# A nanobody against a CENP-V/GFA domain

The target is a CENP-V/GFA domain-containing protein, and the sequence used may represent just one domain of it. The binding site combines strands bearing arginines and aliphatic side chains, a short helix with its following loop, and the C-terminal tail.

Target sequence: MSKTYSGSCHCGLIKFEVLADIDHLRECNCSICIRRGALNFRVPAENLTVLTPLENAVLYQWGSETAEDYFCPKCGILPFRKPSQLTKAEIEAGKIPFTGWAVNARCLSGLNISQIPIVKIDGASL

Starting nanobody: EVQLVESGGGLVQPGGSLTLSCAASGFTIRIRVVAWYRQAPGKKRELVAGIKIEGNTHYMDSVKGRFTISRDNAKNSVYLQMNSLRAEDTAVYYCATKKDGSDDVGDESRFDLWGQGTLVTVSS

This is the structural model for those sequences.
């Protein structure tokens, strides 16, 4: 059952709400995710509402620069990101695109992460 | 203890339909990437369709519009609805899953759990 969660970075400069049925969390081993310790879940773009101006966050990009990582410049927390866009060749090879937000569940209020199954994502092999 | 079991294969005339089932036991299919692969005699095993954790699907071009992959979480099962069957669809059909939750259904080597296969024969 979908529920509305409140979320923020640590200092409150970035605040948001997300509508989701959180029945699993994604733990990616790619270089950025492992360093941030993020446990993400994915939502359609319309299910995340950023309550503070998005420009309060700093945008970080690297590599192909199709992923958008938003972090708080004051406290350093990454509350959400948009995953990388796929090339046409990757889609033809059987990679399934995603357009929406990956939200860091560690930033949500009232969520007991220890009760939620974790799915490992091998992002480092890309 | 952990296994996938396919069923629903059989003999069908061209233009006919079949529904393949893939029942999971020992784990929850809801949080798994699942794919159907097929292997015709003398051919390499090839991706047919895949479904990611969020429910988005991928189909090989030759089956798009004819086949539909779906997941029933209550029955812990994945299905392949095959319509407008052709002789070239004759193959052993396998369902497969992987522990890795990445959205890549096209890399056969990443799939670590396979069913035994179910034979589909399309013949007049």
């Amino acid at each position: 059952m979908s529920k509305t969660y409140s979320g923020s970075c640590h200092c409150g400069l970035i605040k948001f709400e997300v509508l989701a049925d959180i029945d699993h969390l994604r733990e990616c081993n790619c270089s950025i995710c492992i360093r941030r310790g993020a446990l993400n879940f994915r939502v359609p773009a319309e299910n995340l509402t950023v309550l503070t101006p998005l420009e309060n966050a700093v945008l970080y990009q690297w590599g192909s620069e199709t992923a958008e990582d938003y972090f708080c410049p004051k406290c350093g927390i990454l509350p959400f990101r948009k995953p990388s866009q796929l090339t046409k060749a990757e889609i033809e090879a059987g990679k399934i695109p995603f357009t929406g937000w990956a939200v860091n569940a560690r930033c949500l209020s009232g969520l007991n992460i220890s009760q939620i199954p974790i799915v490992k994502i091998d992002g480092a092999s890309l | 203890e952990v296994q996938l079991v396919e069923s629903g294969g059989g003999l069908v005339q061209p233009g006919g339909s079949l529904t393949l089932s893939c029942a999971a036991s020992g784990f929850t299919i809801r949080i798994r990437v699942v794919a159907w692969y097929r292997q015709a005699p003398g051919k390499k095993r090839e991706l047919v369709a895949g479904i990611k954790i969020e429910g988005n699907t991928h189909y090989m071009d030759s089956v798009k519009g004819r086949f539909t992959i779906s997941r029933d979480n209550a029955k812990n099962s994945v299905y392949l609805q095959m319509n407008s069957l052709r002789a070239e669809d004759t193959a052993v059909y396998y369902c497969a899953t992987k522990k890795d939750g990445s959205d890549d259904v096209g890399d056969e080597s990443r799939f670590d759990l396979w069913g035994q296969g179910t034979l589909v024969t399309v013949s007049s």

Residues are numbered sequentially along each chain, without an antibody numbering scheme. All structures and effects described here come from computation rather than experiment. Each candidate is made from, and compared with, the parent sequence, meaning the best design up to that point.

## CDR3 and CDR2 along the target backbone

The G101D candidate, altered in CDR3, is assessed against the starting nanobody, and its predicted binding is far worse. Binder G101 forms a main-chain hydrogen bond with the backbone of target K120, whereas the aspartate variant cannot be placed reliably on the target. Such a close approach between backbones may depend on the small size or flexibility of glycine. G101 stays.

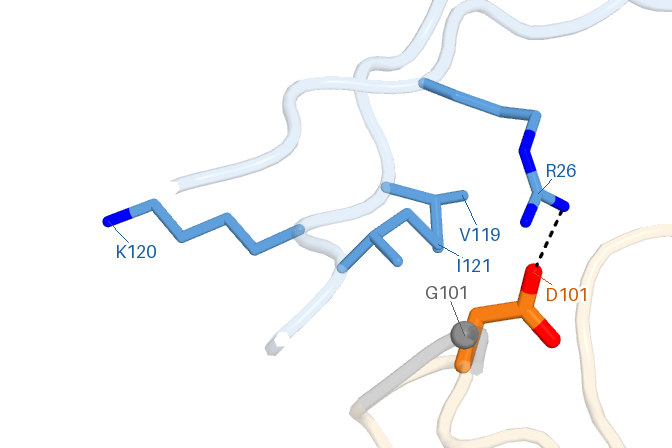
G101D beside target R26, V119, K120 and I121, with the old side chain in gray, the new one in orange and target residues in blue. In every panel, a dashed line is a polar contact in that particular model; a bond that most other predictions lack is treated as absent in the text.

The H58Y substitution in CDR2 boosts predicted affinity. Histidine lies against target G94 and I96; tyrosine preserves both contacts and adds a hydrogen bond to the backbone of target E92. Binder E54 also gains a salt bridge with target R42, so the benefit may reflect both the longer reach of tyrosine and an adjustment nearby. This candidate becomes the parent sequence.

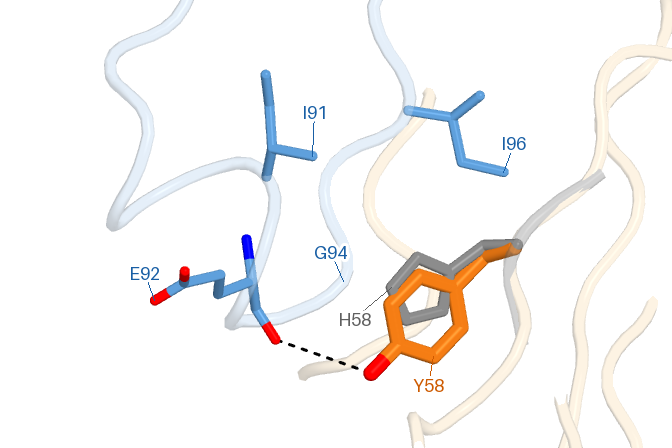
H58Y with target I91, E92, G94 and I96.

If S102D is introduced into CDR3, the computed verdict is severe impairment. The serine only grazes target I121, and the aspartate variant yields no dependable model of the complex. So slight an original contact does not explain so large a loss. The parent sequence is unchanged.

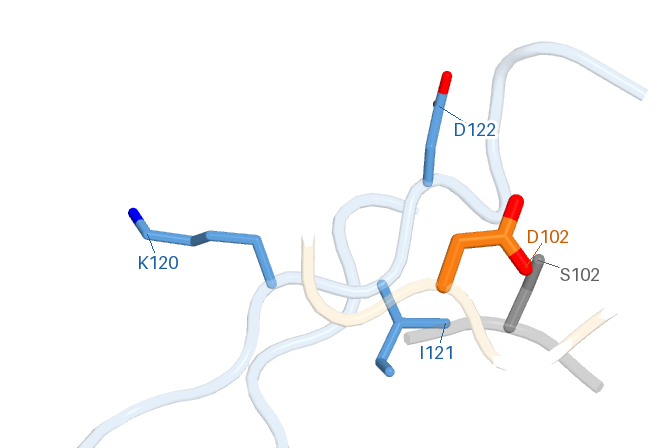
S102D, overlaid on the earlier design's pose, near target K120, I121 and D122.

In the D104Y candidate, predicted recognition of the target is better. The CDR3 aspartate rests against target K95, while tyrosine covers both K95 and G94. A broad ring plausibly fits this loop surface better than a short carboxylate, even beside a lysine. D104Y is carried forward along with H58Y.

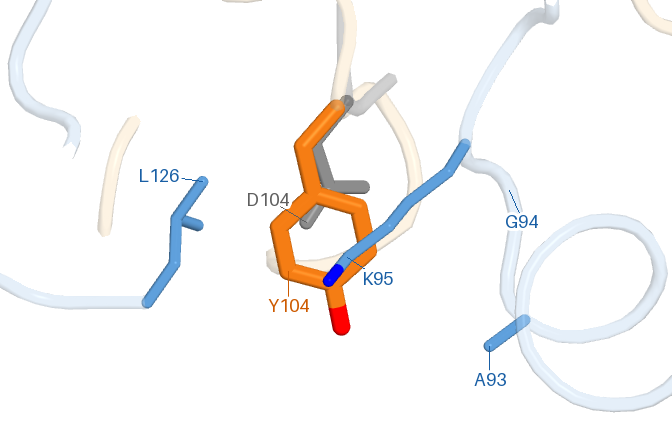
D104Y with target A93, G94, K95 and L126.

## The helix, its loop and the C-terminal segment

A candidate combining K52N and Y58H in CDR2 with S102D in CDR3 is weighed against the parent sequence, and its modelled binding is better. Binder N52 retains contact with target I96. It gives up the lysine's hydrogen bond to the backbone of target P97, but also removes a positive charge from beside target R42. The restored H58 trades contact with target I96 for packing against E92 and a hydrogen bond to the I91 backbone, while remaining against G94.

Binder D102 now meets target L126. Elsewhere, binder D100 gains contact with target I121, binder R110 loses its salt bridge to target D122, and framework D61 comes near the similarly charged target E92. Relief of repulsion at R42 is a plausible benefit, but no single substitution can take the credit. All three are carried forward, including S102D, which is strongly unfavorable alone in the earlier background.

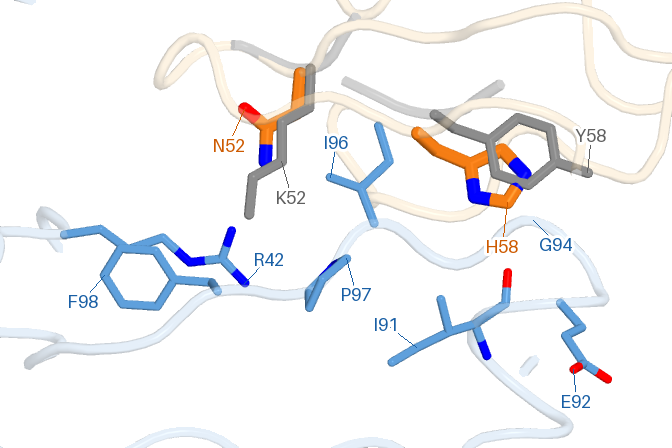
Y58H and K52N among target R42, I91, E92, G94, I96, P97 and F98.

The H58Y substitution, made in this new parent sequence, leaves predicted affinity about the same. The hydrogen bond moves from the backbone of target I91 to that of E92, and packing shifts from E92 to I96, with G94 retained. The earlier advantage of tyrosine may vanish because histidine now has a hydrogen bond of its own. H58 stays.

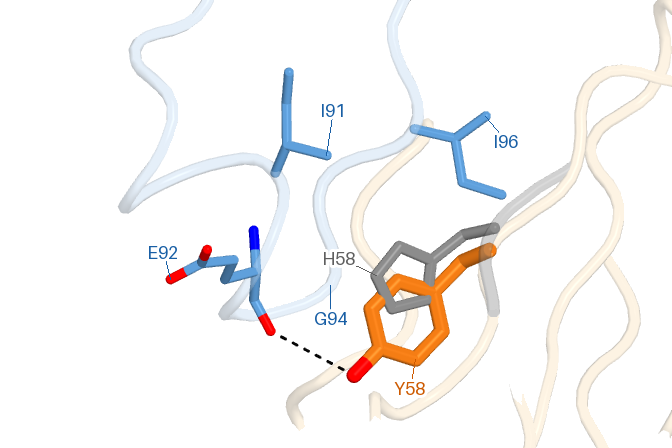
H58Y beside target I91, E92, G94 and I96.

If G101T is introduced, binding is expected to suffer greatly. Threonine touches target V119 and hydrogen-bonds to the K120 backbone, but the backbone-to-backbone pairing of glycine is gone. Neighboring binder D100 loses its packing against target I121 and its bond to the D122 backbone. Binder I31 also leaves target H24, although binder E54 gains contacts with H24 and R26. Together with G101D, this suggests that a side chain here disturbs the seating of CDR3. Glycine is retained.

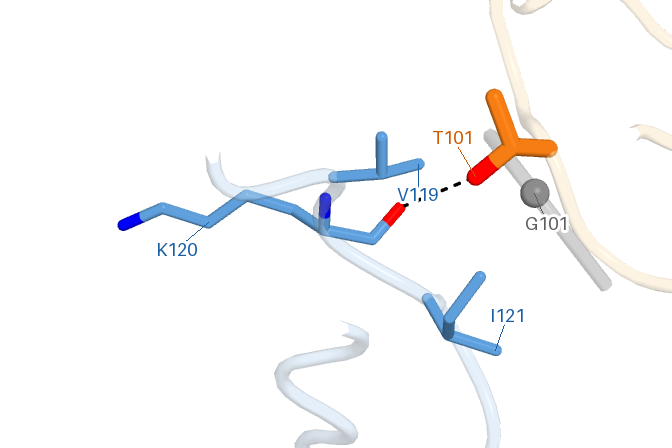
G101T with target V119, K120 and I121.

In the V105F candidate, modelled recognition is much poorer. This CDR3 position keeps its main-chain bond to target G94 and its contact with I96, but no longer nestles against G94. Binder Y104 and G106 gain contacts with target A93, while binder E54 loses its salt bridge to target R42 and binder H58 its bond to target I91. The bulky ring appears to shift the interface at the expense of CDR2, and valine is kept.

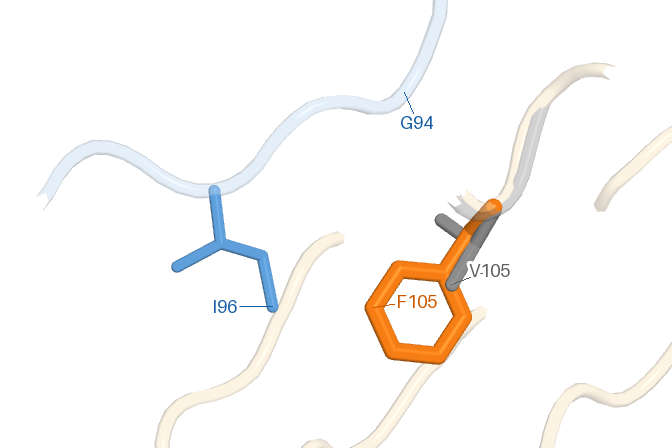
V105F with target G94 and I96.

Set against the parent sequence, the Y104L candidate is judged roughly equivalent in predicted binding. Tyrosine here contacts target G94, K95 and L126, and leucine retains the latter two. Among other small shifts, binder G106 gains a main-chain bond to target G94 as binder H58 loses its bond to target I91. Nonpolar bulk may therefore matter more than aromaticity at position 104. Y104 remains.

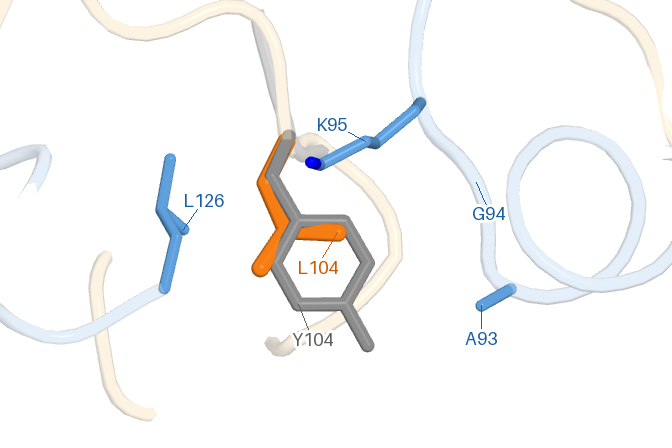
Y104L beside target A93, G94, K95 and L126.

## CDR3 beside target R42

The combined CDR3 substitutions D103M, Y104R and R110I severely compromise predicted affinity. In the parent sequence, D103 forms a salt bridge with target R42 and holds target I96 through packing and a main-chain bond. Binder Y104 lies against the target's loop and tail, and R110 merely brushes the tail. The variant has no trustworthy bound arrangement. Losing the salt bridge and placing arginine near target K95 could both contribute, but the effects cannot be separated. None of the three is kept.

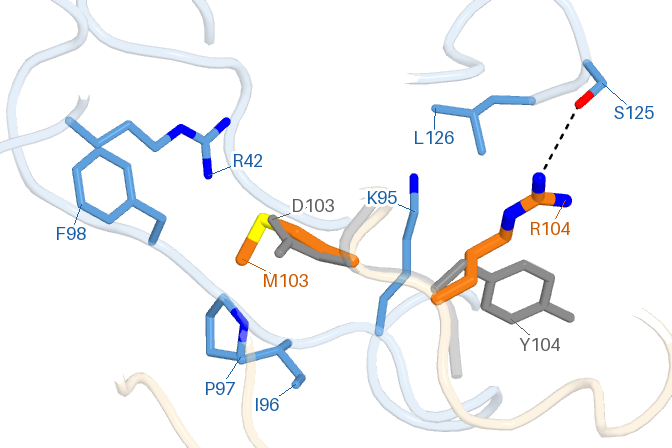
D103M and Y104R with target R42, K95, I96, P97, F98, S125 and L126.

If D103L is introduced alone, the prediction is again a large impairment, with no reliable placement of the nanobody. Leucine resembles aspartate in its branched shape but cannot pair with the charge of target R42, which points to the carboxylate as the important feature. D103 is retained.

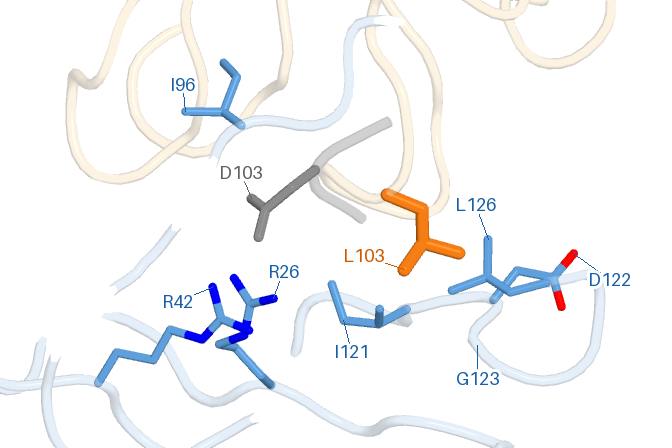
D103L among target R26, R42, I96, I121, D122, G123 and L126.

In the D103R candidate, computed recognition is far poorer. Arginine preserves the contacts with target I96, adds hydrogen bonds to the S84 and I96 backbones, and lies against L86 and P97. However, it replaces the salt bridge to target R42 with a close pairing of positive charges, and binder Y104 shifts from target L126 toward A93. The added contacts apparently cannot compensate for reversing the charge, so aspartate stays.

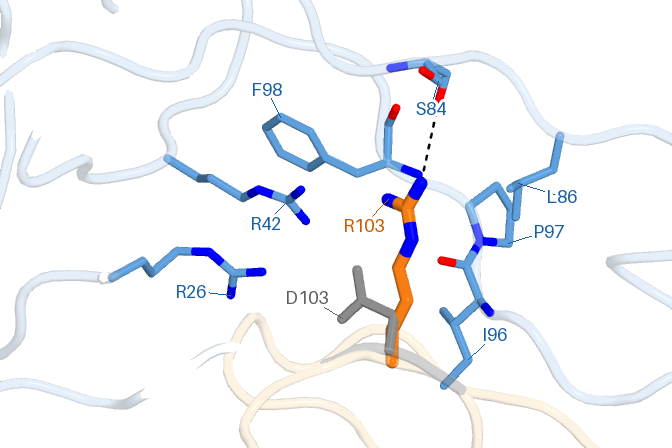
D103R with target R26, R42, S84, L86, I96, P97 and F98.

## The CDR3 flank and the CDR2 turn

The R110L candidate is compared with the parent sequence, and its predicted binding is about equal. Arginine only skims target D122, S125 and L126, and leucine makes no persistent contact. Binder Y104 loses touch with target L126, while binder D61 moves away from target E92. Position 110 seems peripheral in this background, and the substitution is not adopted.

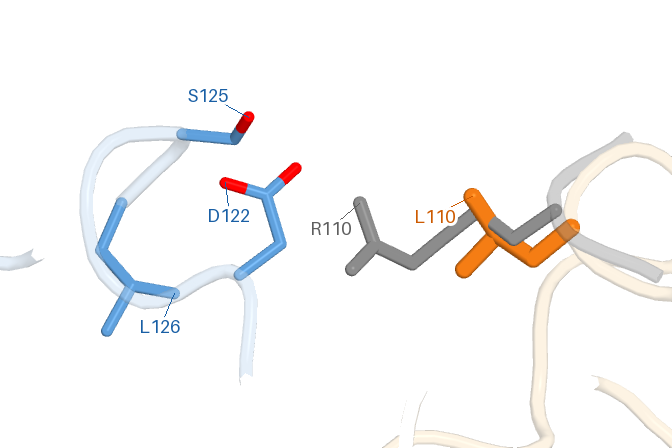
R110L near target D122, S125 and L126.

The E54D substitution in CDR2 largely spares predicted affinity. Glutamate forms salt bridges with target R26 and R42 and rests against the latter; the shorter aspartate keeps only the bridge to R42. That pairing may be sufficient, although the separation of binder D61 from target E92 could also offset a loss. E54 stays.

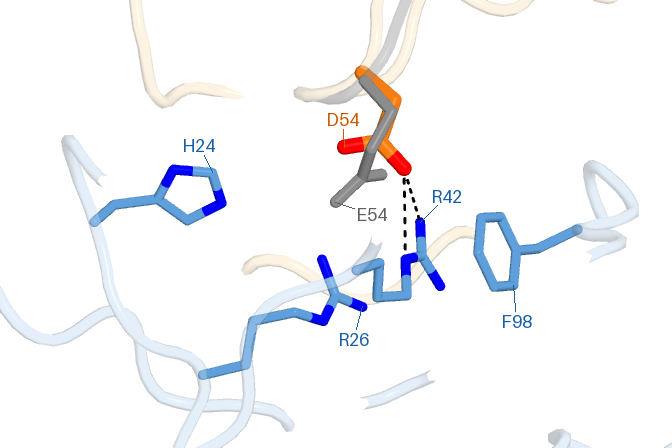
E54D with target H24, R26, R42 and F98.

If N56V is introduced into CDR2, essentially no change in binding is expected. Asparagine makes only glancing contact with target I96, P97 and F98, whereas valine settles against I96. Binder G106 gains a main-chain bond to target G94, and binder H58 exchanges its bond to target I91 for packing. These small changes appear to balance, and the parent sequence stands.

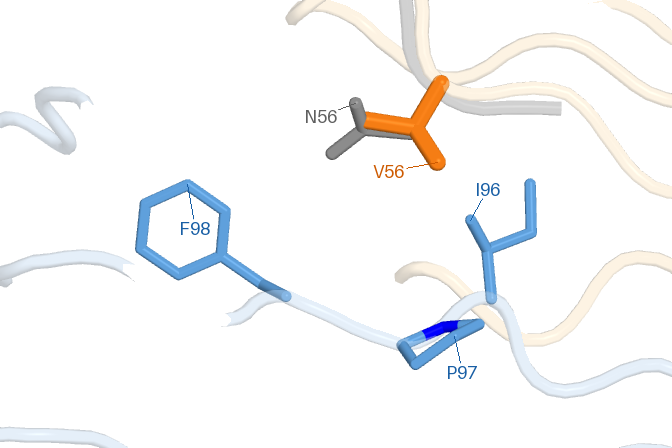
N56V beside target I96, P97 and F98.

## The interface as a whole

The best design overall carries K52N, S102D and D104Y, with position 58 back at its original histidine. Its predicted binding is far better than that of the starting nanobody, and its interface is modelled with confidence.

Final sequence: EVQLVESGGGLVQPGGSLTLSCAASGFTIRIRVVAWYRQAPGKKRELVAGINIEGNTHYMDSVKGRFTISRDNAKNSVYLQMNSLRAEDTAVYYCATKKDGDDYVGDESRFDLWGQGTLVTVSS

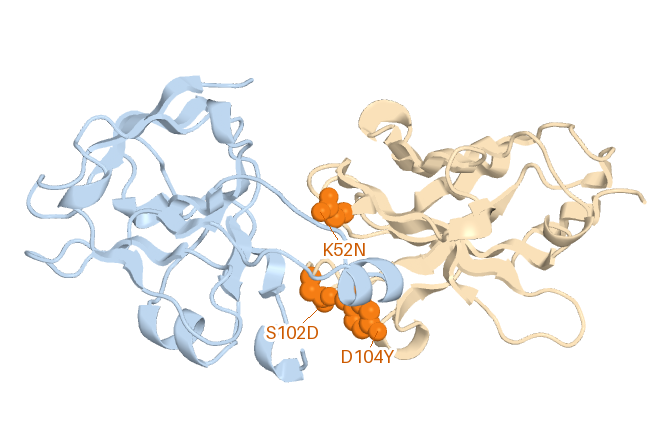
The whole final complex, with the target in pale blue, the binder in pale orange and side chains that differ from the start as orange spheres.

The predictions favor a binder that meets the target's arginines with acidic side chains: aspartate at 103 for R42, and either glutamate or aspartate at 54. They also favor close backbone pairing, through glycine at 101 against target K120 and a compact valine at 105 against target G94. Position 104 suits tyrosine or leucine, and position 58 accepts histidine or tyrosine in the final background. Neutral N52 and acidic D102 are supported only in combination with H58, while positions 56 and 110 tolerate the single aliphatic replacements tried.

Other contacts persist without being probed by substitution: binder R30 pairs with target D23, binder I31 and I53 cover target H24 and V119, and binder D100 bonds to the backbone of target D122. The changes that the predictions most clearly disfavor are adding a side chain at 101, placing a large ring at 105, and removing or reversing the negative charge at 103.